# Nanobody replacements against a MaoC-like protein

The target is a MaoC-like protein from Pseudomonadota: MSEQIWFEDFEPGRVLESPPRRITVEDIDRYAALTGEDHPVHMDEEFARAAGFRGRIAHGLFALALVEGLKARMGGFDRSVIASLGWDKVRFLAPLEPGDEVRLRLELVEKRPSSKPGRGVATERGSLVKADGTVVVTGDHAIILLNRPG

The starting nanobody, numbered sequentially along its chain: QVQLVESGGGVVQTGDSLMLSCTVSGHTSGILAMGWFRQTPRKQREFVAAINGDTGEPIYGNSVKGRFTVSRDNAKNMVYLRMNSLKPEDTAVYFCAVLKLVGDPDEFGDLYMYWGQGTQVTVSS

A model of the two together, with the target as the first chain:
């Protein structure tokens, strides 16, 4: 169980990891249905194989969204984070395929106090990493992080 | 920045052959696959055939295996679809398509689909 990470607990240089999650063809189908992005490399097995993949691959933005989902499952930010300020330096580094097992590697990068009381701004670097160490996507995420209550 | 122009469509009879051509121009580096899809008013777009951009290996959709052949001419930047033993069920708009990896060569980058405008193939009973 992860302890809550308040602004004071956010230590630049610290690295956190999530539990693993396996990717499925159902994940791809659900994401396509939700967003409407149904390009053939994600939806058609034969076309994806013609392109050199083992089969259909997940959408790049699904992999980025999964960074946030795994962060939620890791815990520690459910009460301390009140807003996302945006993403920077997002890079897609490898395909994500059904059967892959992935984890979030979350590096705490930097923080600064806010002019508003009771909070600060923090930057974390999230990487979605396969079991063999391959990085699928990485990006910097700016968040508003509350000071510890009390 | 990749342009695709199809030609060769038309009206033919059941059992006839037809060849479609596609000119591929523009920034052609990073092509992972090139090939053909088709669409009818009642169905979603269907994969027909494609060629791997590196190896040249063809892959076919199940409904056309044994009847259709996809090929390319790298010198002319052309992709072809030879359609033999045509059936009324092959009636569709046929689209040339290219999947390209766009971005920094040190990264996976973005996968982008380029589409032609389509050419109608009509197979009469």
């Amino acid at each position: 169980m992860s302890e809550q990470i308040w602004f004071e607990d956010f230590e630049p240089g610290r690295v956190l990891e999530s539990p693993p999650r396996r990717i499925t063809v159902e994940d791809i189908d659900r994401y396509a249905a939700l967003t409407g992005e149904d390009h053939p490399v994600h939806m058609d097995e034969e076309f994806a194989r013609a392109a050199g993949f083992r089969g259909r691959i997940a959408h790049g933005l699904f992999a980025l969204a999964l960074v946030e989902g795994l962060k939620a499952r890791m815990g520690g930010f459910d009460r301390s984070v009140i807003a996302s300020l945006g993403w920077d330096k997002v890079r897609f580094l490898a395909p994500l395929e059904p059967g892959d097992e992935v984890r979030l590697r979350l590096e705490l990068v930097e923080k600064r106090p806010s002019s508003k009381p009771g909070r600060g701004v923090a930057t974390e670097r999230g990487s979605l990493v396969k079991a063999d160490g391959t990085v699928v996507v990485t990006g910097d995420h700016a968040i508003i992080l509350l000071n510890r209550p009390g | 920045q990749v342009q695709l122009v199809e030609s060769g469509g038309g009206v033919v009879q059941t059992g006839d052959s037809l060849m479609l051509s596609c000119t591929v121009s523009g920034h052609t580096s990073g092509i992972l696959a090139m090939g053909w899809f088709r669409q009818t008013p009642r169905k979603q777009r269907e994969f027909v055939a494609a060629i791997n951009g590196d190896t040249g290996e063809p892959i076919y959709g199940n409904s056309v295996k044994g009847r259709f052949t996809v090929s390319r001419d790298n010198a002319k930047n052309m992709v072809y679809l030879r359609m033999n033993s045509l059936k009324p069920e092959d009636t569709a708009v046929y689209f040339c398509a290219v999947l390209k990896l766009v971005g920094d060569p040190d990264e996976f980058g973005d996968l982008y689909m380029y589409w032609g405008q389509g050419t109608q193939v009509t197979v009469s009973s």

All structures and binding outcomes here are computed predictions, not measurements.

## CDR3 and the target's loops

Does p.Ile51Lys with p.Phe108Leu improve recognition of the target? In CDR2, Ile51 grazes target Ala50. In CDR3, Phe108 rests on target Phe53, Leu93, Ala94 and Pro95, and forms a backbone hydrogen bond with target Phe92.

Result: No, predicted recognition worsens sharply, and no reliable pose emerges. Position 51 usually faces a nanobody's core, where lysine may be disruptive, but neither replacement is isolated.

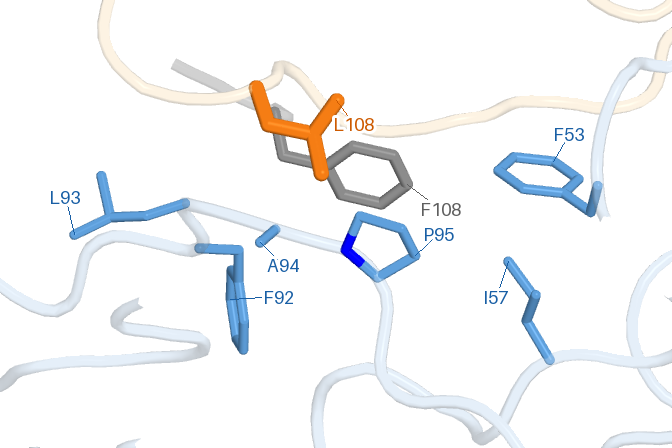
p.Phe108Leu near target Phe53 and Phe92 to Pro95, with the old side chain gray, the new one orange and the target blue. These views use one predicted model apiece and draw its polar contacts as dashes; only those that persist from model to model count as bonds in the text.

How does p.Phe108Ser, which removes that same ring, change binding?

Result: It leaves predicted binding about as is. Serine touches target Arg91 and hydrogen-bonds to the Phe92 backbone, while binder Glu107 loses its salt bridge to Arg91. The ring appears dispensable, perhaps because polar contact compensates.

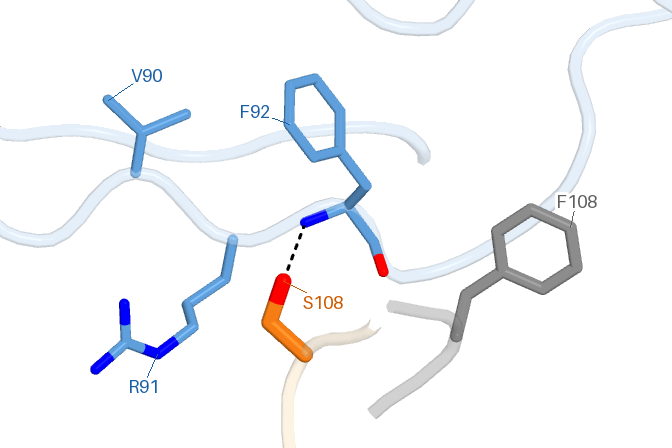
p.Phe108Ser beside target Val90, Arg91 and Phe92.

Would I regret ordering p.Leu32Lys, p.Asn52Arg and p.Phe108Arg together? Besides Phe108, this replaces CDR1's Leu32, which lies against target Ala51 and Phe53, and CDR2's Asn52, which hydrogen-bonds to the target's Ala50 backbone.

Result: Probably; predicted binding gets much worse, with no dependable pose. Three long, charged side chains may be hard to accommodate on largely nonpolar surfaces.

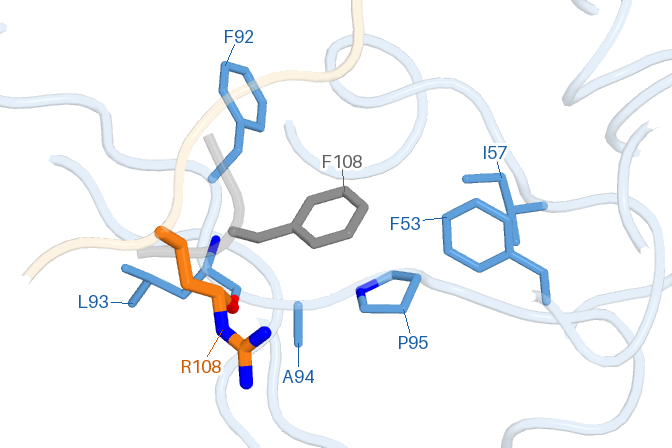
p.Phe108Arg near target Phe53, Ile57 and Phe92 to Pro95.

Would p.Gly109Lys outcompete the working design, still the starting sequence? Gly109 makes a backbone hydrogen bond with target Phe92.

Result: Plausibly not; their predictions look evenly matched. Lysine only brushes Phe92, and binder Phe108 leaves target Phe53 and Pro95. The contacts don't explain why these losses cost so little.

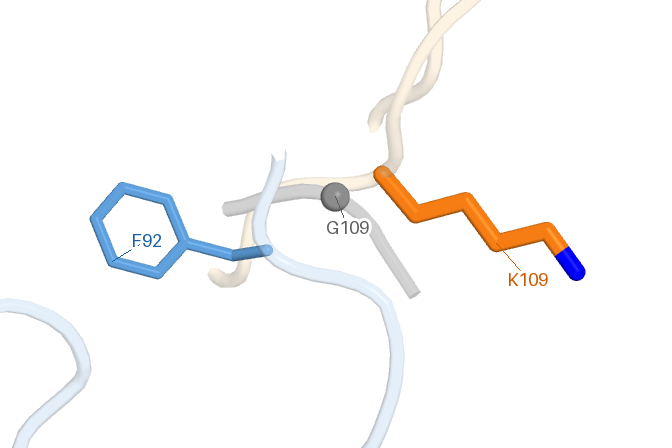
p.Gly109Lys beside target Phe92.

## The helical face and the CDR3 side chains

Does p.Leu32Gln with p.Leu99Trp improve recognition? Leu32 covers target Ala51 and Phe53, while CDR3's Leu99 sits against target Val41 and Phe47.

Result: No, predicted recognition falls steeply, leaving no trustworthy pose. Glutamine may be too polar for its patch, or tryptophan too large.

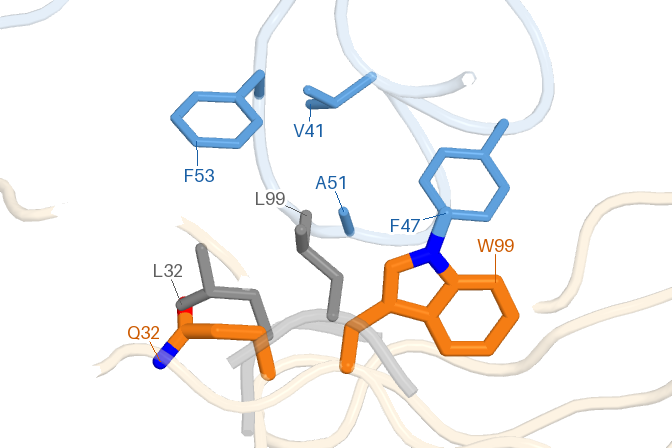
p.Leu99Trp and p.Leu32Gln near target Val41, Phe47, Ala51 and Phe53.

What do p.Asp104Asn and p.Asp110Asn in CDR3 do to binding? Asp104 forms a salt bridge with target Arg91; Asp110 has no consistent partner.

Result: They boost predicted binding, and this mutant becomes the working design. Neither asparagine holds a steady contact, so the contacts don't explain the gain. Removing two negative charges may ease repulsion within this acidic loop or with the acid-rich target.

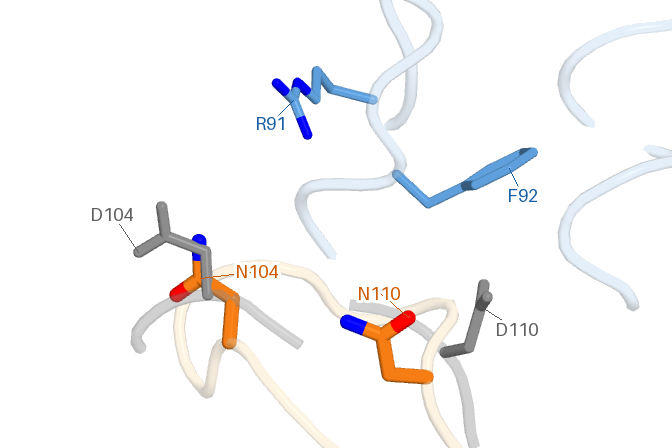
p.Asp104Asn and p.Asp110Asn with target Arg91 and Phe92.

Would I regret ordering p.Asn52Thr with p.Ile59Val? In CDR2, Asn52 bonds to the target's Ala50 backbone, and Ile59 leans on target Glu46, Arg49 and Ala50.

Result: Probably; predicted binding is far worse, and no convincing pose is found. Both side chains get shorter and may no longer reach the helix.

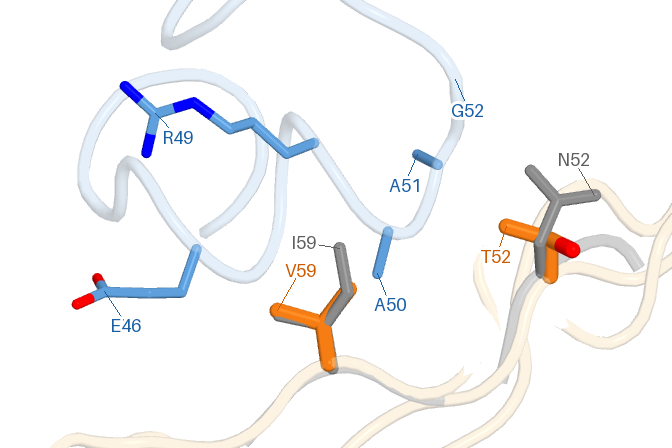
p.Ile59Val and p.Asn52Thr near target Glu46 and Arg49 to Gly52.

Would a mutant with p.Leu32Ile, p.Leu101Arg and p.Phe108Leu outcompete the working design? Leu32 meets target Ala51 and Phe53, and CDR3's Leu101 has no lasting contact. Phe108 touches target Phe53, Ile57 and Leu93 to Pro95, with its backbone bonded to Phe92.

Result: Yes, it is predicted to, and all three replacements carry forward. Ile32 keeps the same partners, and Arg101 has no steady one. Leu108 gives up Ile57 but adds a backbone bond to target Leu93, which binder Glu107 now touches too. Leucine may seat the loop better, though the credit cannot be divided. Its tolerance here casts suspicion on Lys51 in the first mutant.

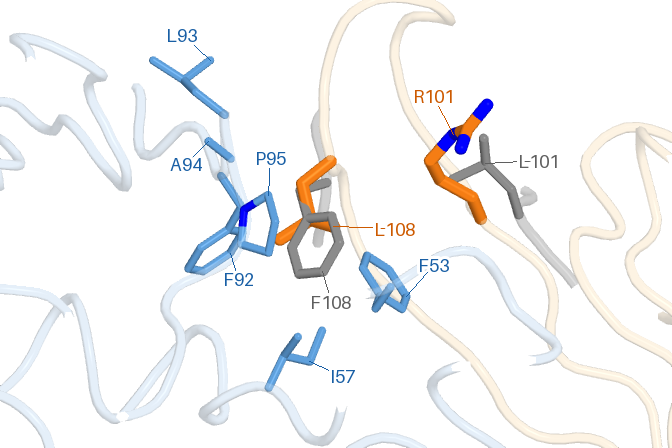
p.Phe108Leu and p.Leu101Arg with target Phe53, Ile57 and Phe92 to Pro95.

Do p.Ile51Val, p.Leu99Phe and p.Glu107Leu together improve recognition? Ile51 skims target Ala50, Leu99 touches target Val41 and Phe47, and Glu107 pairs with target Arg91 while resting on Leu93.

Result: No, predicted recognition worsens greatly. Val51 loses contact, Phe99 additionally reaches target Ala51, and Leu107 touches Arg91 without a salt bridge. Binder Ile32 leaves target Phe53, binder Ala50 leaves target Phe47, and Leu108 loses its Leu93 backbone bond. As with tryptophan, bulk at 99 may push the surfaces apart, though neither is tested alone.

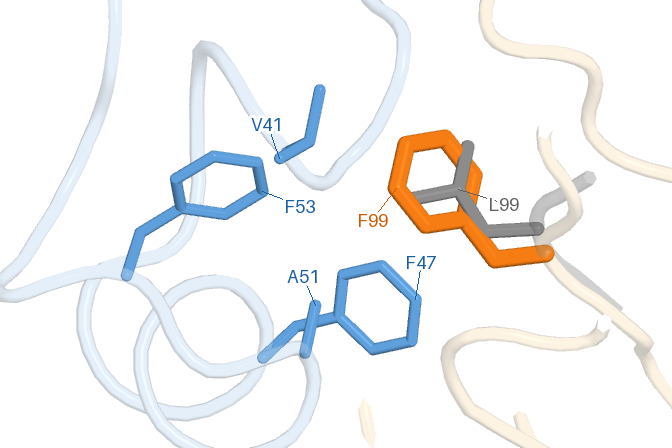
p.Leu99Phe among target Val41, Phe47, Ala51 and Phe53.

## Around target Arg91 to Pro95

How does p.Leu108Trp with p.Met113Val change binding? Leu108 lies on target Phe53 and Leu93 to Pro95, with backbone bonds to Phe92 and Leu93. CDR3's Met113 touches target Pro40 and Phe47.

Result: The pair severely erodes predicted binding. Trp108 keeps the packing but loses the Leu93 bond, and Val113 trades Phe47 for His39. Binder Gly109 loses its backbone bond, while Ile32 and Ala33 leave target Phe53 and Phe47 respectively. A larger residue at 108 and a shorter one at 113 may tilt the binder.

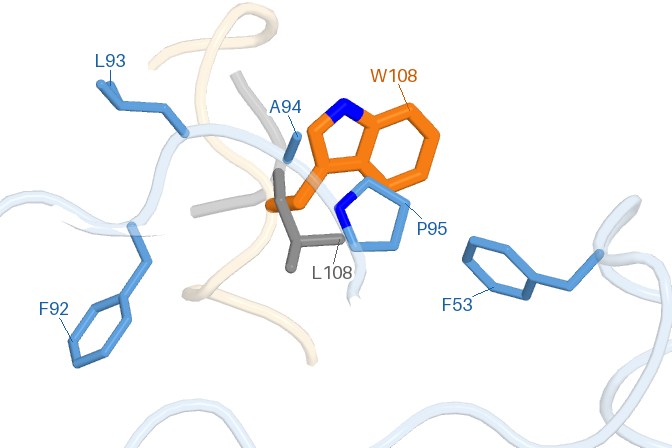
p.Leu108Trp against target Phe53 and Phe92 to Pro95.

Would I regret ordering p.Gly109Glu, which replaces the glycine bonded to the target's Phe92 backbone?

Result: Probably; predicted binding gets much worse. Glutamate rests on Phe92 without that bond, Leu108 loses its Leu93 bond, and Ile32 leaves both target partners. Lysine also broke the Phe92 bond yet was tolerated, so the negative charge or the changed background may be responsible.

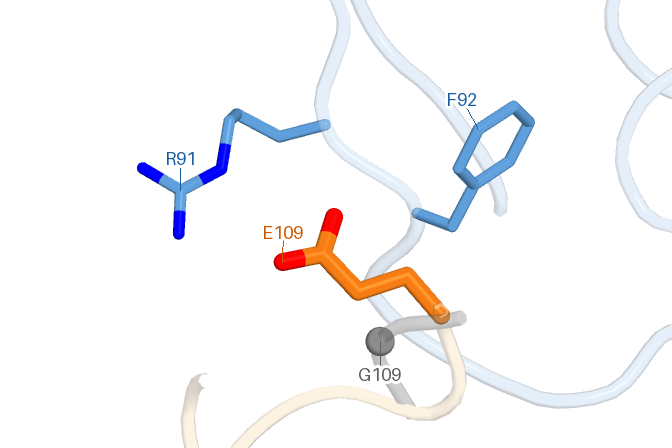
p.Gly109Glu beside target Arg91 and Phe92.

Would p.Glu107Pro outcompete the working design? Glu107 provides a salt bridge to target Arg91 and contact with Leu93.

Result: No, it is predicted to lose. Proline still touches Leu93, but the salt bridge, both Leu108 backbone bonds and Ile32's contact with target Phe53 disappear. Glutamate may help hold the loop in register, and proline also constrains the backbone.

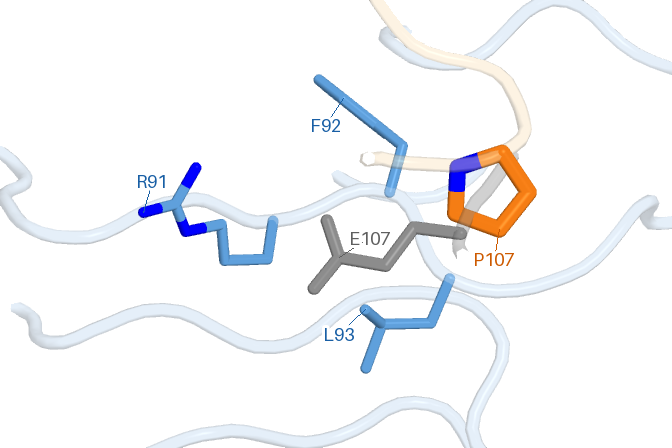
p.Glu107Pro beside target Arg91, Phe92 and Leu93.

Does p.Asn52His with p.Leu108Val improve recognition? Asn52 bonds to the target's Ala50 backbone, and Leu108 both packs and hydrogen-bonds along the target's Phe92 to Pro95 loop.

Result: No, predicted recognition drops sharply, with no credible pose. Every mutant replacing Asn52 so far shares this outcome, suggesting that its hydrogen bond matters, although each carries other replacements.

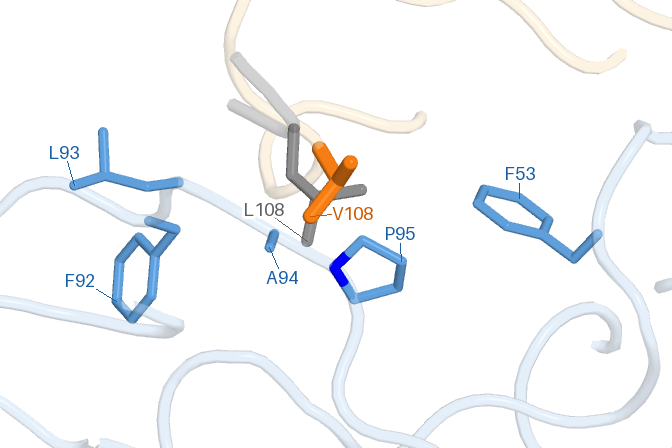
p.Leu108Val near target Phe53 and Phe92 to Pro95.

How does p.Glu107Lys, reversing the charge paired with target Arg91, change binding?

Result: It erodes predicted binding. Lysine merely grazes target Leu93. Leu108 now packs against Phe92 but loses its backbone bond there, and Ile32 leaves target Ala51 and Phe53. Repulsion from Arg91 may shift the loop.

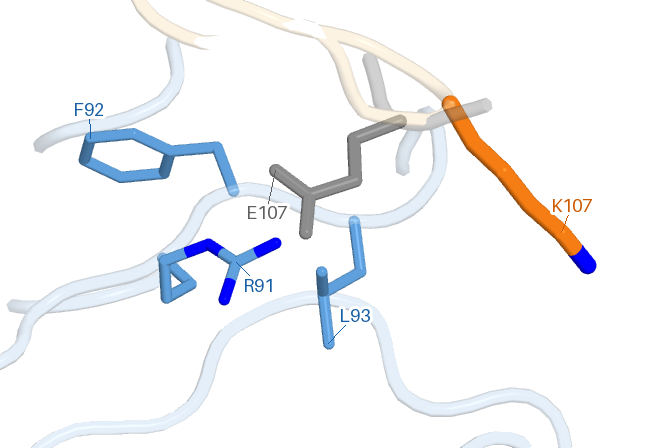
p.Glu107Lys beside target Arg91, Phe92 and Leu93.

Would I regret ordering p.Ile32Met, p.Leu108Trp and p.Asn110Val together? Ile32 touches target Ala51 and Phe53, Leu108 bonds to the Phe92 and Leu93 backbone, and Asn110 now rests on Phe92.

Result: Probably; predicted binding gets worse. Met32 keeps only Phe53, Val110 has no steady contact, and Glu107 leaves Leu93. Trp108 retains its packing but neither backbone bond. Both tryptophan mutants weaken this pairing, hinting that the ring is too bulky.

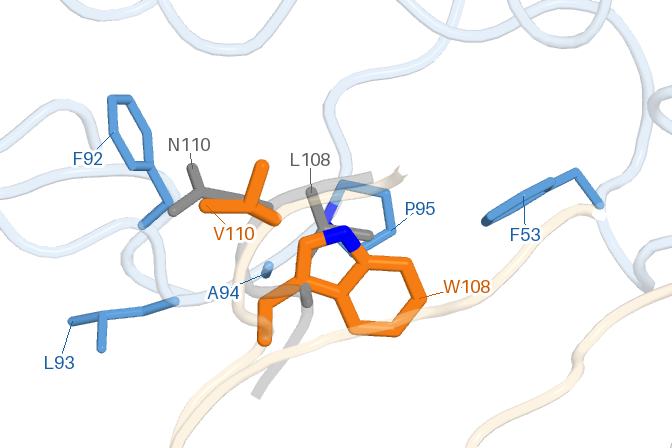
p.Leu108Trp and p.Asn110Val with target Phe53 and Phe92 to Pro95.

Would p.Asp106Gly outcompete the working design? In CDR3, Asp106 makes no consistent target contact.

Result: Yes, it is predicted to, and the replacement is kept. Glycine only just reaches target Leu93, too little to explain the gain. Less negative charge or a more accommodating backbone may help.

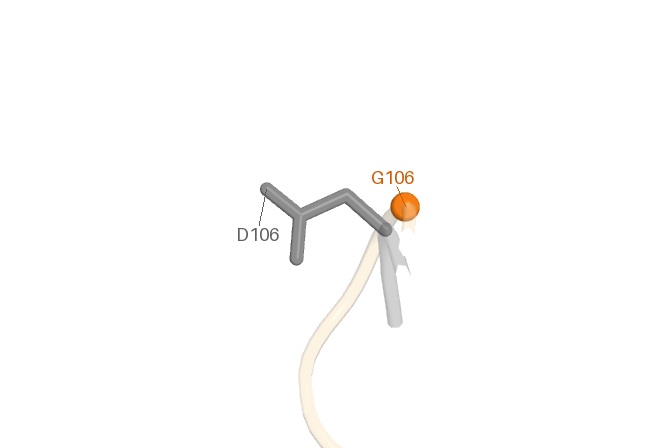
p.Asp106Gly, with no target residue close enough to be drawn.

## The whole interface

The best design carries p.Leu32Ile, p.Leu101Arg, p.Asp104Asn, p.Asp106Gly, p.Phe108Leu and p.Asp110Asn. It is predicted to bind far better than the start, with a confidently modelled interface.

Its sequence: QVQLVESGGGVVQTGDSLMLSCTVSGHTSGIIAMGWFRQTPRKQREFVAAINGDTGEPIYGNSVKGRFTVSRDNAKNMVYLRMNSLKPEDTAVYFCAVLKRVGNPGELGNLYMYWGQGTQVTVSS

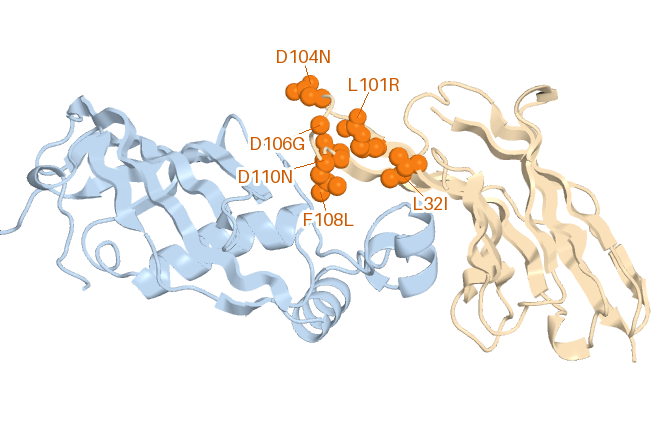
The final complex, with the target pale blue, the binder pale orange and side chains that differ from the start as orange spheres.

What does this target want from a binder? The predictions favor nonpolar cover of the surface around target Pro40, Val41, Phe47, Ala51 and Phe53. Binder Ile32, Ala33, Ala50, Leu99, Leu111 and Met113 provide it, together with framework Phe37, Phe47 and Trp115. Binder Asn52 adds a hydrogen bond to the helix, with Ile59 packing alongside.

At the target's Arg91 to Pro95 loop, they favor backbone pairing through Leu108 and Gly109, with Glu107 facing Arg91. Elsewhere in CDR3, fewer acidic residues are favored, particularly at 104, 106 and 110.

The clearest things to avoid are glutamate at 109 and proline or lysine at 107, each tested alone. Combined mutants also caution against aromatics at 99, tryptophan at 108, polar residues at 32 and replacing Ile51 or Asn52.